The target is a TrmB family transcriptional regulator from Bifidobacterium.

Target sequence: MELIGPSVVVLMRQLNVFLGRHIREANMTASELMYLAPLYEEDGLTQERLSAVLAVNKAATARIVRKLESKNLVLRRTQMDDRRSKRIWLTPQAKALEPTIRGLRDEWDAYVTQGMTDEEVSFLERRLAHMAERAKQLNATQANE

Starting binder sequence: SDDLDELFDLADDQEDADYSDSVYESFDDAARAVLAKVEGLDNIEESAKVIIDALNSGILTEQQAKYLAQFAPLKTFWSNFSR

Backbone model:
């Protein structure tokens, strides 16, 4: 009888290696990728809104936005009606990366499920989601006895 | 001064980074408790505080801290980009 825990750990570590390698090949870092994700969902966010979405402090957001700007991945624009509020816009370079970044999930899933039927993959996805929810519930429980 | 900035410096330092099984296997009991806590967090600032406090107190080596520091922003990315 195999334990599921070791396989979950291996999968998580290998996913991290896969993502880290591919963003490195694209000349990106993990922090940059983290901050770009909300902009791909909604371009033109303010720094305040970006901070709120990611639940990060404003100083750290400002620093990363400057790094992204220096790499020509975003542009900051001052709003005409509020010079203290700037919106963050994806550049054409960052927009061109989006299909590649979205495709990473598809590439990973296709590789690790190779040799499984669609029915097997669907079953596995549902059971993994169930286990994940059970794990969250266990950790939220404060049973002392 | 800012745990999140320090976490990003660790995460984004790709020179000397080692994400192999040997780093993971180097975690002793105290370091594994930190790893488990970070794996359970879904807030990057909380993760940063936990990782940096553990590094500064000597619970984590620098290599172990780099391992965890990359994991947290990639997990956050995956959560916000998997729709």
């Amino acid at each position: 009888m195999e334990l599921i825990g070791p396989s979950v750990v291996v999968l998580m570590r290998q996913l991290n290696v896969f993502l880290g390698r591919h963003i490195r090949e694209a000349n990106m870092t993990a922090s940059e990728l983290m901050y770009l994700a909300p902009l791909y969902e909604e371009d033109g966010l303010t720094q305040e809104r970006l901070s709120a979405v990611l639940a990060v402090n404003k100083a750290a957001t400002a620093r990363i936005v400057r790094k992204l700007e220096s790499k020509n991945l975003v542009l900051r624009r001052t709003q005409m009606d509020d010079r203290r509020s700037k919106r963050i816009w994806l550049t054409p370079q960052a927009k061109a990366l989006e299909p590649t970044i979205r495709g990473l999930r598809d590439e990973w899933d296709a590789y690790v499920t190779q040799g499984m039927t669609d029915e097997e993959v669907s079953f596995l996805e549902r059971r993994l989601a169930h286990m994940a929810e059970r794990a969250k519930q266990l950790n939220a429980t404060q049973a002392n006895e | 001064s800012d745990d999140l900035d320090e976490l990003f410096d660790l995460a984004d330092d790709q020179e000397d980074a080692d994400y192999s099984d040997s780093v993971y296997e180097s975690f002793d009991d105290a370091a594994r408790a930190v790893l488990a806590k970070v794996e359970g967090l879904d807030n990057i600032e909380e993760s940063a505080k936990v990782i940096i406090d553990a590094l500064n107190s000597g619970i984590l080596t620098e290599q172990q801290a780099k391992y965890l520091a990359q994991f947290a922003p990639l997990k956050t990315f995956w959560s916000n980009f998997s729709r």

All structures and binding outcomes described here come from computation, and none has been measured.

## Trial 1: N80E

Binder Asn80 grazes target Ala37, Glu41, Val53 and Leu54. With glutamate in its place, predicted affinity falls sharply and the model cannot place the binder reliably. A negative charge probably sits badly between nonpolar side chains and another glutamate. The starting design remains the incumbent.

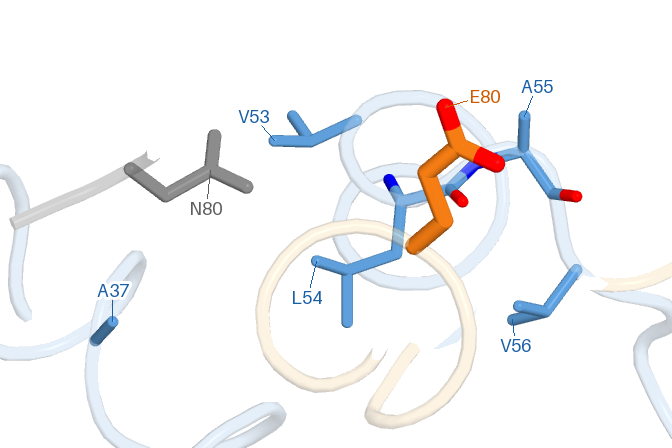
N80E near target Ala37, Val53 and Leu54, with the old side chain gray, the new one orange and target residues blue. Each close-up shows one of several predicted models, with close polar atoms joined by dashes; the text goes by what most predictions agree on, which may be fewer bonds.

## Trial 2: Y24Q and F77Y

Binder Tyr24 rests against target Arg13, and binder Phe77 against target Leu33, Ala37 and Ile101. The double variant is expected to be a much weaker binder, with an uncertain pose, and is dropped. Burying a hydroxyl in that nonpolar patch could be costly, though losing the ring at 24 may also matter.

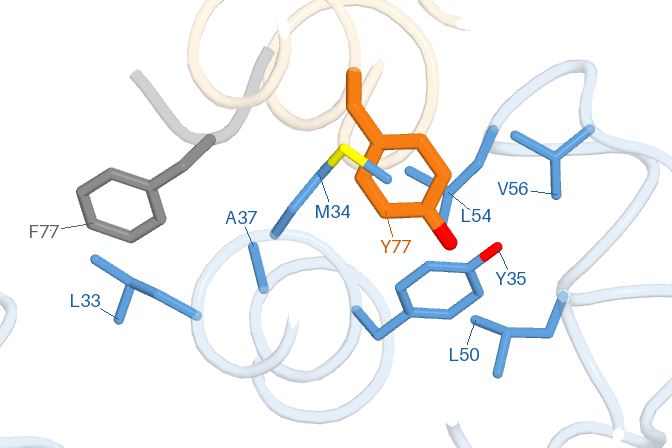
F77Y with target Leu33, Met34 and Ala37.

## Trial 3: Q14F and E45D

Binder Gln14 lies against target Arg24 and hydrogen-bonds to the Met28 backbone. Binder Glu45 contacts target Val56 and hydrogen-bonds to Asn57. Computed binding goes down steeply, no dependable pose emerges, and neither substitution is kept. Phenylalanine cannot make glutamine's hydrogen bond, and aspartate may be too short to reach Asn57; either could be responsible.

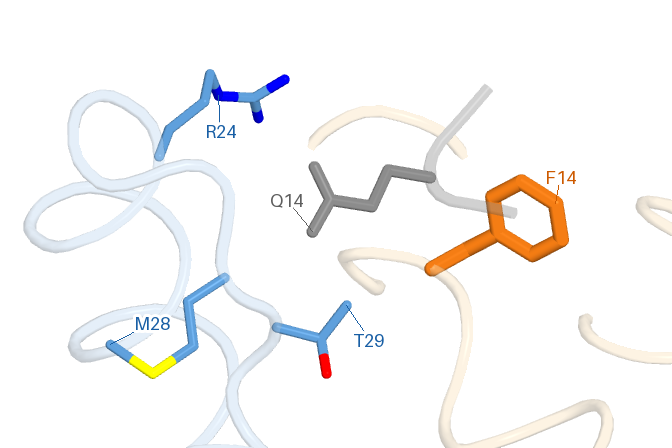
Q14F beside target Arg24, Met28 and Thr29.

## Trial 4: F8Y

Binder Phe8, in the first helix, nestles among target Ser31, Met34, Tyr35 and Ile64. The modelled interface deteriorates severely with tyrosine, leaving the binder's position in doubt. The site may lack room or a hydrogen-bonding partner for the added hydroxyl. Phe8 stays.

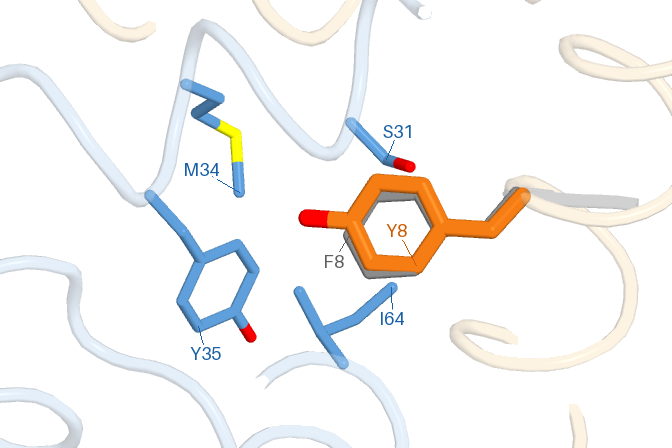
F8Y among target Ser31, Met34, Tyr35 and Ile64.

## Trial 5: W78A

Binder Trp78, in the fifth helix, covers target Leu15, Leu19 and Arg105. Predicted affinity falls a long way, and the complex has no trustworthy arrangement. A methyl group presumably cannot replace the broad nonpolar surface of the indole, and the incumbent stands.

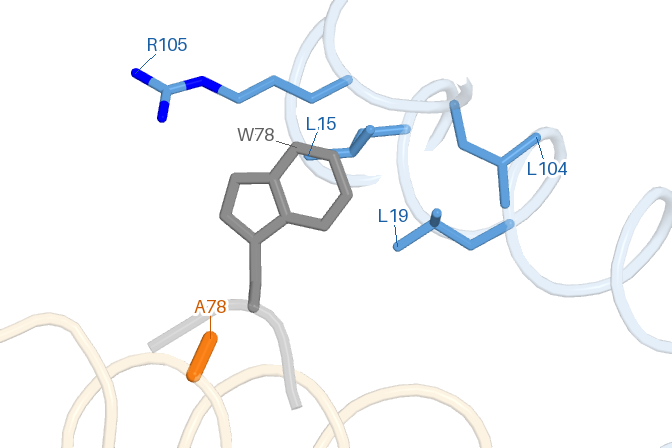
W78A facing target Leu15, Leu19 and Arg105.

## Trial 6: F81H

Binder Phe81, in the terminal loop, sits against target Ala37, Tyr40, Ile101 and Arg102. The histidine variant is expected to be a far weaker binder and is set aside. His81 gives up that packing and makes only a backbone hydrogen bond to target Arg105, while binder Gln14 loses its contacts. Imidazole is probably too polar for this site.

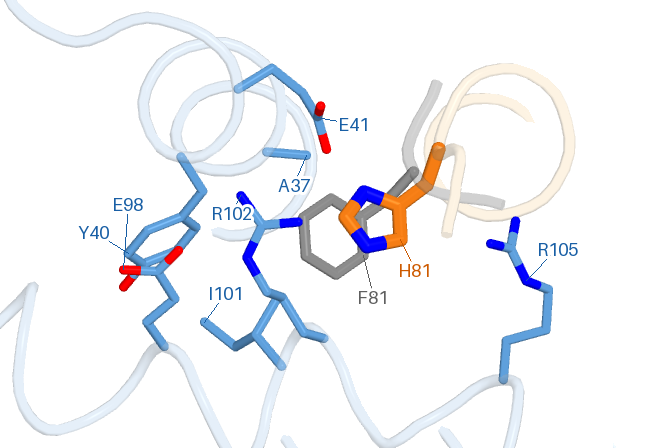
F81H with target Ala37, Tyr40, Ile101 and Arg105.

## Trial 7: F8L and F81Y

These substitutions replace the binder's rings beside target Met34 and Tyr35 (Phe8) and beside Tyr40 and Ile101 (Phe81). Computed binding goes down heavily, without a credible pose, so the incumbent holds. Leucine may underfill one site, or tyrosine may bring unwelcome polarity to the other.

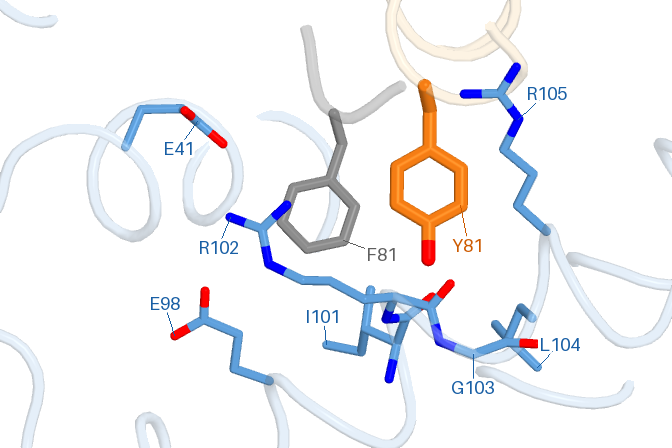
F81Y near target Glu41, Ile101 and Arg102.

## Trial 8: N43D

Binder Asn43, in a loop, only brushes target Ala55. Predicted affinity is essentially unchanged, and the substitution is not adopted. Asp43 has no lasting target contact, which suggests that this peripheral position contributes little.

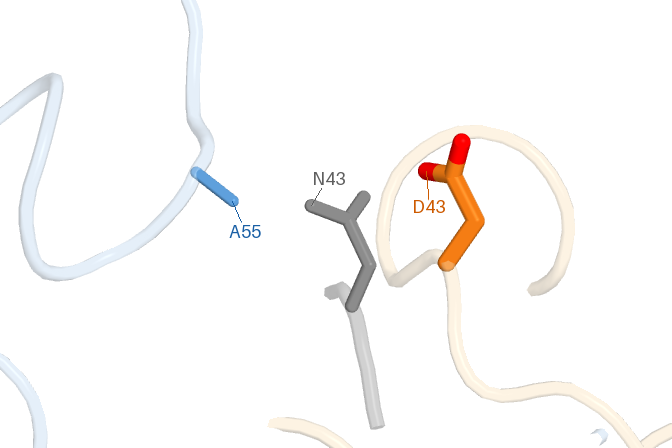
N43D next to target Ala55.

## Trial 9: Q70D

Binder Gln70 lightly touches target Asn16, Gly20 and Ala30. The modelled interface deteriorates, and the incumbent is retained. Asp70 just reaches Ala30, and amid other shifts binder Asp12 gains a salt bridge to target Arg63 but loses hydrogen bonds to the Ala30 and Ser31 backbone. Those losses, or a carboxylate without a partner, may explain the decline.

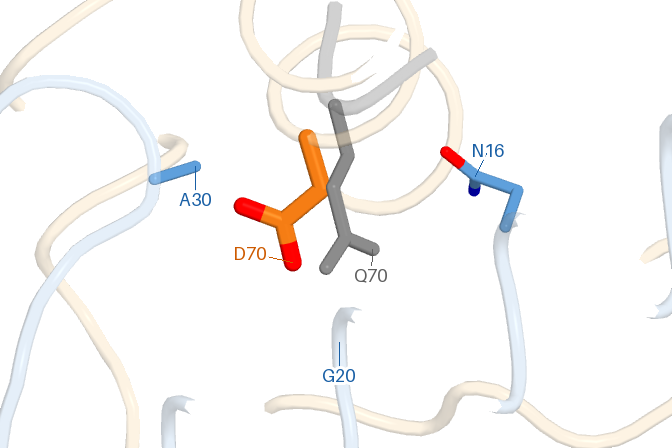
Q70D near target Asn16, Gly20 and Ala30.

## Trial 10: F81L

Leucine replaces the binder ring that meets target Ala37, Tyr40, Ile101 and Arg102. Predicted affinity rises, and this variant becomes the incumbent. Leu81 keeps those contacts except Ile101, and binder Tyr19 settles against target Gly20. Taken with the histidine result, this suggests that the site needs hydrophobicity more than aromaticity, and that a smaller side chain fits more comfortably.

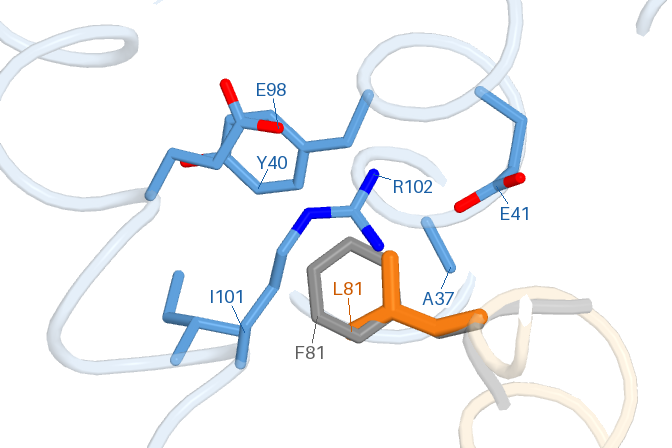
F81L with target Ala37, Tyr40, Ile101 and Arg102.

## Trial 11: N80E

In the Leu81 incumbent, binder Asn80 skims target Ala37, Pro38, Glu41, Val53 and Leu54. Computed binding again goes down sharply, the pose becomes unreliable, and Asn80 stays. The same result in both backgrounds supports the idea that these surroundings disfavor a carboxylate, however light the original contacts.

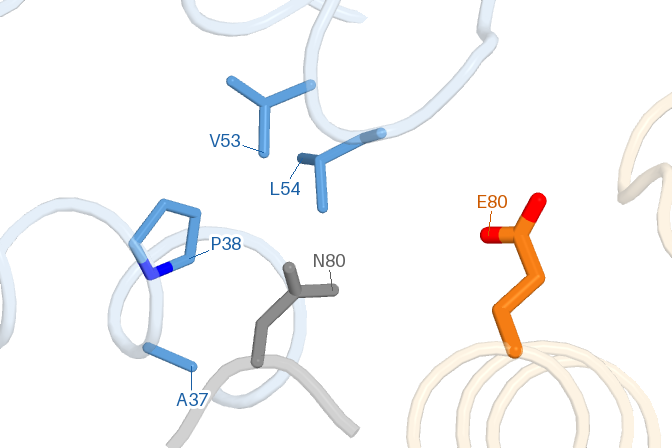
N80E near target Ala37, Pro38, Val53 and Leu54.

## Trial 12: A30D

Binder Ala30, in the third helix, has no persistent contact with the target. The variant is expected to bind about as well as the incumbent, which is kept. Asp30 also stays clear of the target, probably explaining why its charge is tolerated.

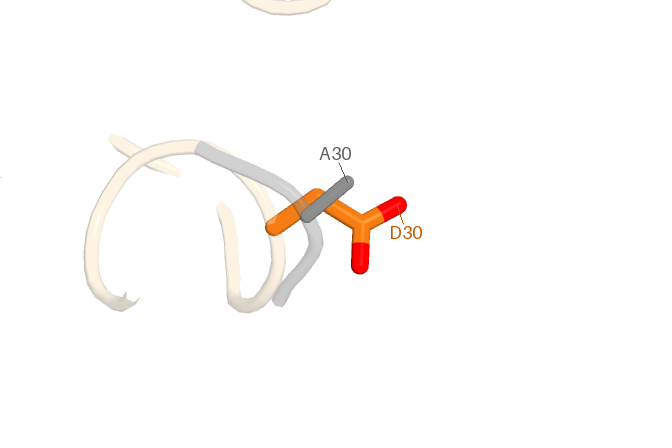
A30D, with no target residue close enough to draw.

## Trial 13: Y24E and L81E

Binder Tyr24 leans on target Arg13, and binder Leu81 on target Ala37, Tyr40 and Arg102. The modelled interface deteriorates greatly, and the pair is discarded. Glu24 forms a salt bridge with Arg13, but Glu81 abandons the leucine's contacts and merely grazes target Arg105. Lost hydrophobic packing at 81 is a likely cause, although neither substitution is tested alone.

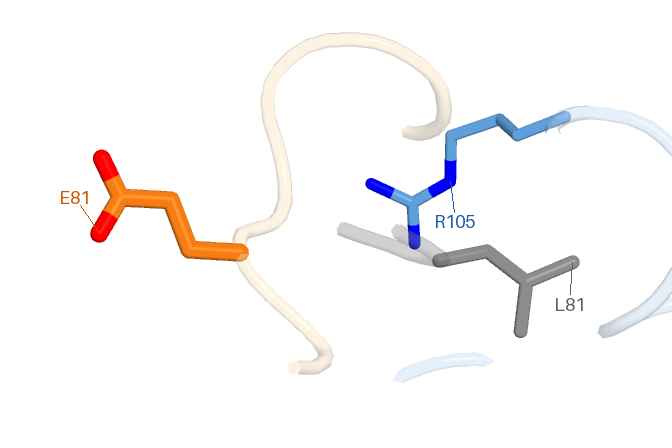
L81E beside target Arg105.

## Trial 14: A17V and T76V

Binder Ala17 makes a backbone hydrogen bond to target Arg24, and binder Thr76 lies against target Met34. Computed binding goes up, and both valines enter the incumbent. Val17 has only a glancing contact with Arg24, while Val76 still meets Met34. Exchanging threonine's hydroxyl for a methyl plausibly suits the methionine, but the gain cannot be assigned to either substitution.

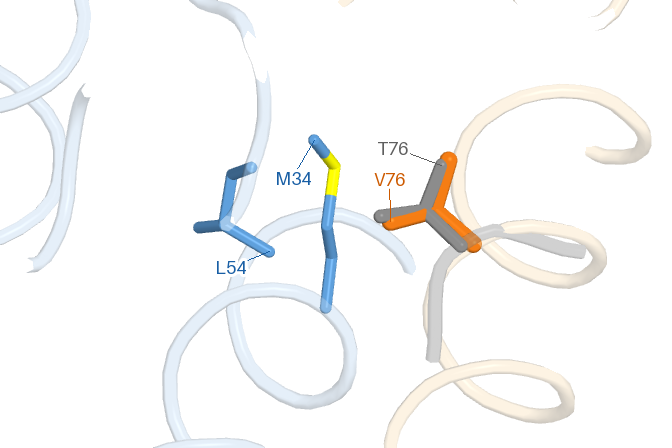
T76V with target Met34 and Leu54.

## Trial 15: E15S

Binder Glu15, in a loop, makes marginal contact with target Arg24. Predicted affinity holds level, so the incumbent is unchanged. Ser15 has no stable contact, implying that the glutamate gains little from the nearby positive charge.

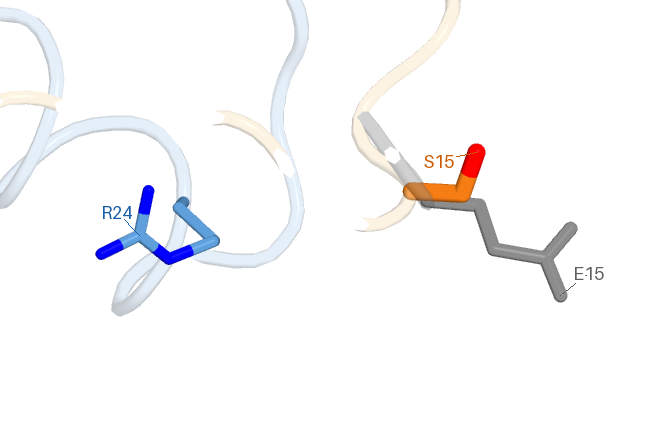
E15S near target Arg24.

## Trial 16: P73V

Binder Pro73, in the fifth helix, abuts target Ala30 and Met34. The valine variant is expected to be a stronger binder and takes over as incumbent. Val73 keeps both contacts, binder Leu81 now reaches target Ile101, and hydrogen bonds involving backbone atoms link binder Trp78 to target Arg105 and binder Asp12 to target Ala30. Removing proline's constraint may let the helix seat better while preserving a nonpolar contact.

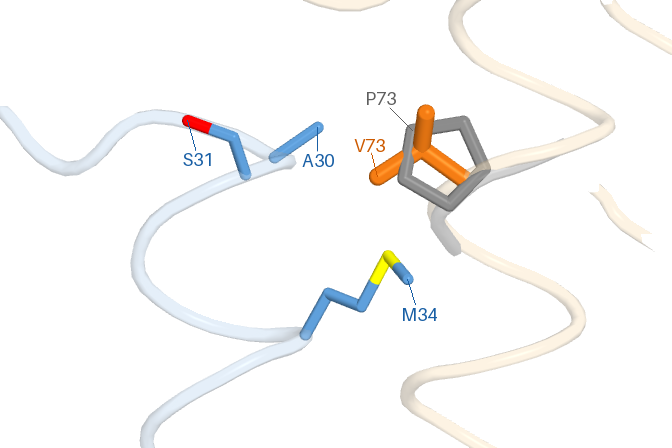
P73V against target Ala30, Ser31 and Met34.

## Trial 17: F8N and L74K

Binder Phe8 contacts target Ser31, Met34, Tyr35 and Ile64, and binder Leu74 contacts target Leu19, Ile23 and Ala30. Computed binding goes down, and neither substitution is carried forward. Asn8 retains only Ser31 and Ile64. Lys74 lies along Leu19 and Asn16, hydrogen-bonding to the latter's backbone, but leaves Ile23 and Ala30. The new polar interaction apparently does not repay the combined loss of nonpolar contact.

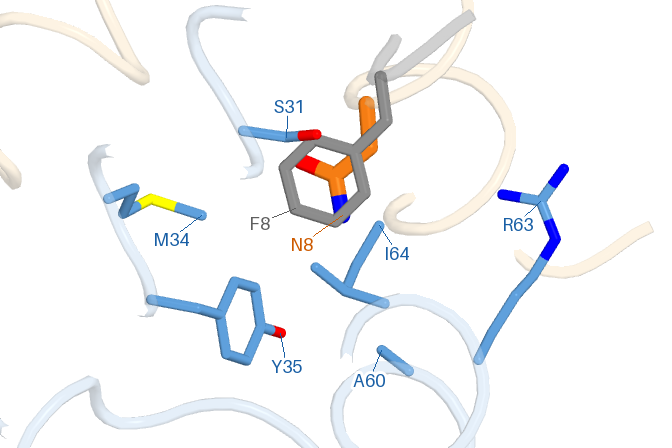
F8N among target Ser31, Met34, Tyr35 and Ile64.

## Trial 18: K75A

Binder Lys75 belongs to the fifth helix but makes no sustained target contact. The modelled interface is neither better nor worse, and the incumbent stands. Ala75 is likewise out of contact, and a lost salt bridge between binder Arg83 and target Asp106 has no evident cost.

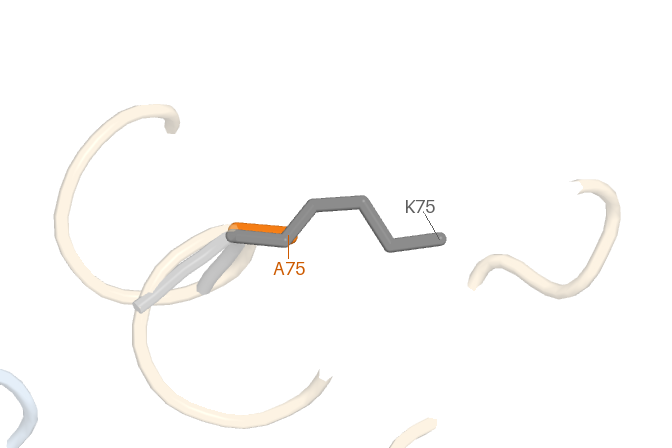
K75A, with no target residue near enough to show.

## What the predictions favor

The best design carries A17V, P73V, T76V and F81L. It is expected to be a much stronger binder than the starting design, and its interface is modelled with confidence.

Final binder sequence: SDDLDELFDLADDQEDVDYSDSVYESFDDAARAVLAKVEGLDNIEESAKVIIDALNSGILTEQQAKYLAQFAVLKVFWSNLSR

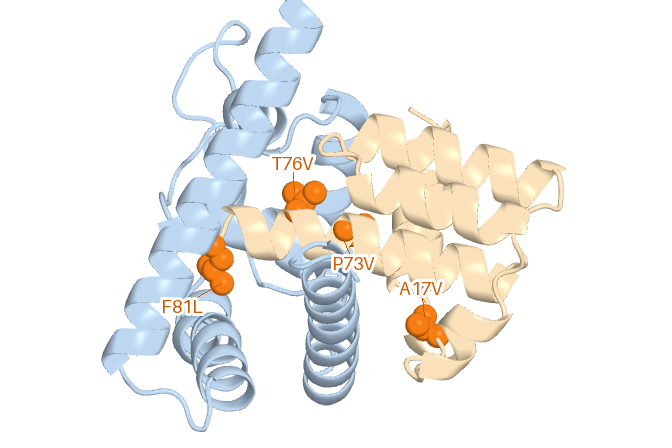
The final complex, with the target pale blue, the binder pale orange and the side chains that differ from the start as orange spheres.

The predictions favor a hydrophobic face along the binder's fifth helix and terminal loop. Trp78 supplies bulk over target Leu15 and Leu19, and leucine at 81 suits the site around target Ala37 and Tyr40 better than phenylalanine or histidine. Valine is preferred to proline at 73, beside target Met34. Leu74, Val76 and Phe77 complete this face, although they are varied only in pairs. From the first helix, Phe8 covers target Met34, Tyr35 and Ile64, where even an added hydroxyl is disfavored.

Polar contacts surround this core. Binder Asp5 and Asp9 pair with target Arg63, and binder Asp12 with target Lys67, though none is substituted here. Binder Gln14 and Glu45 hydrogen-bond to target Met28 and Asn57, respectively, and seem worth preserving.

The changes to avoid are polar groups in the hydrophobic sites, alanine at 78, glutamate at 80 and aspartate at 70. The substitutions tried at binder positions 15, 30, 43 and 75, which have little or no target contact, leave predicted affinity about the same.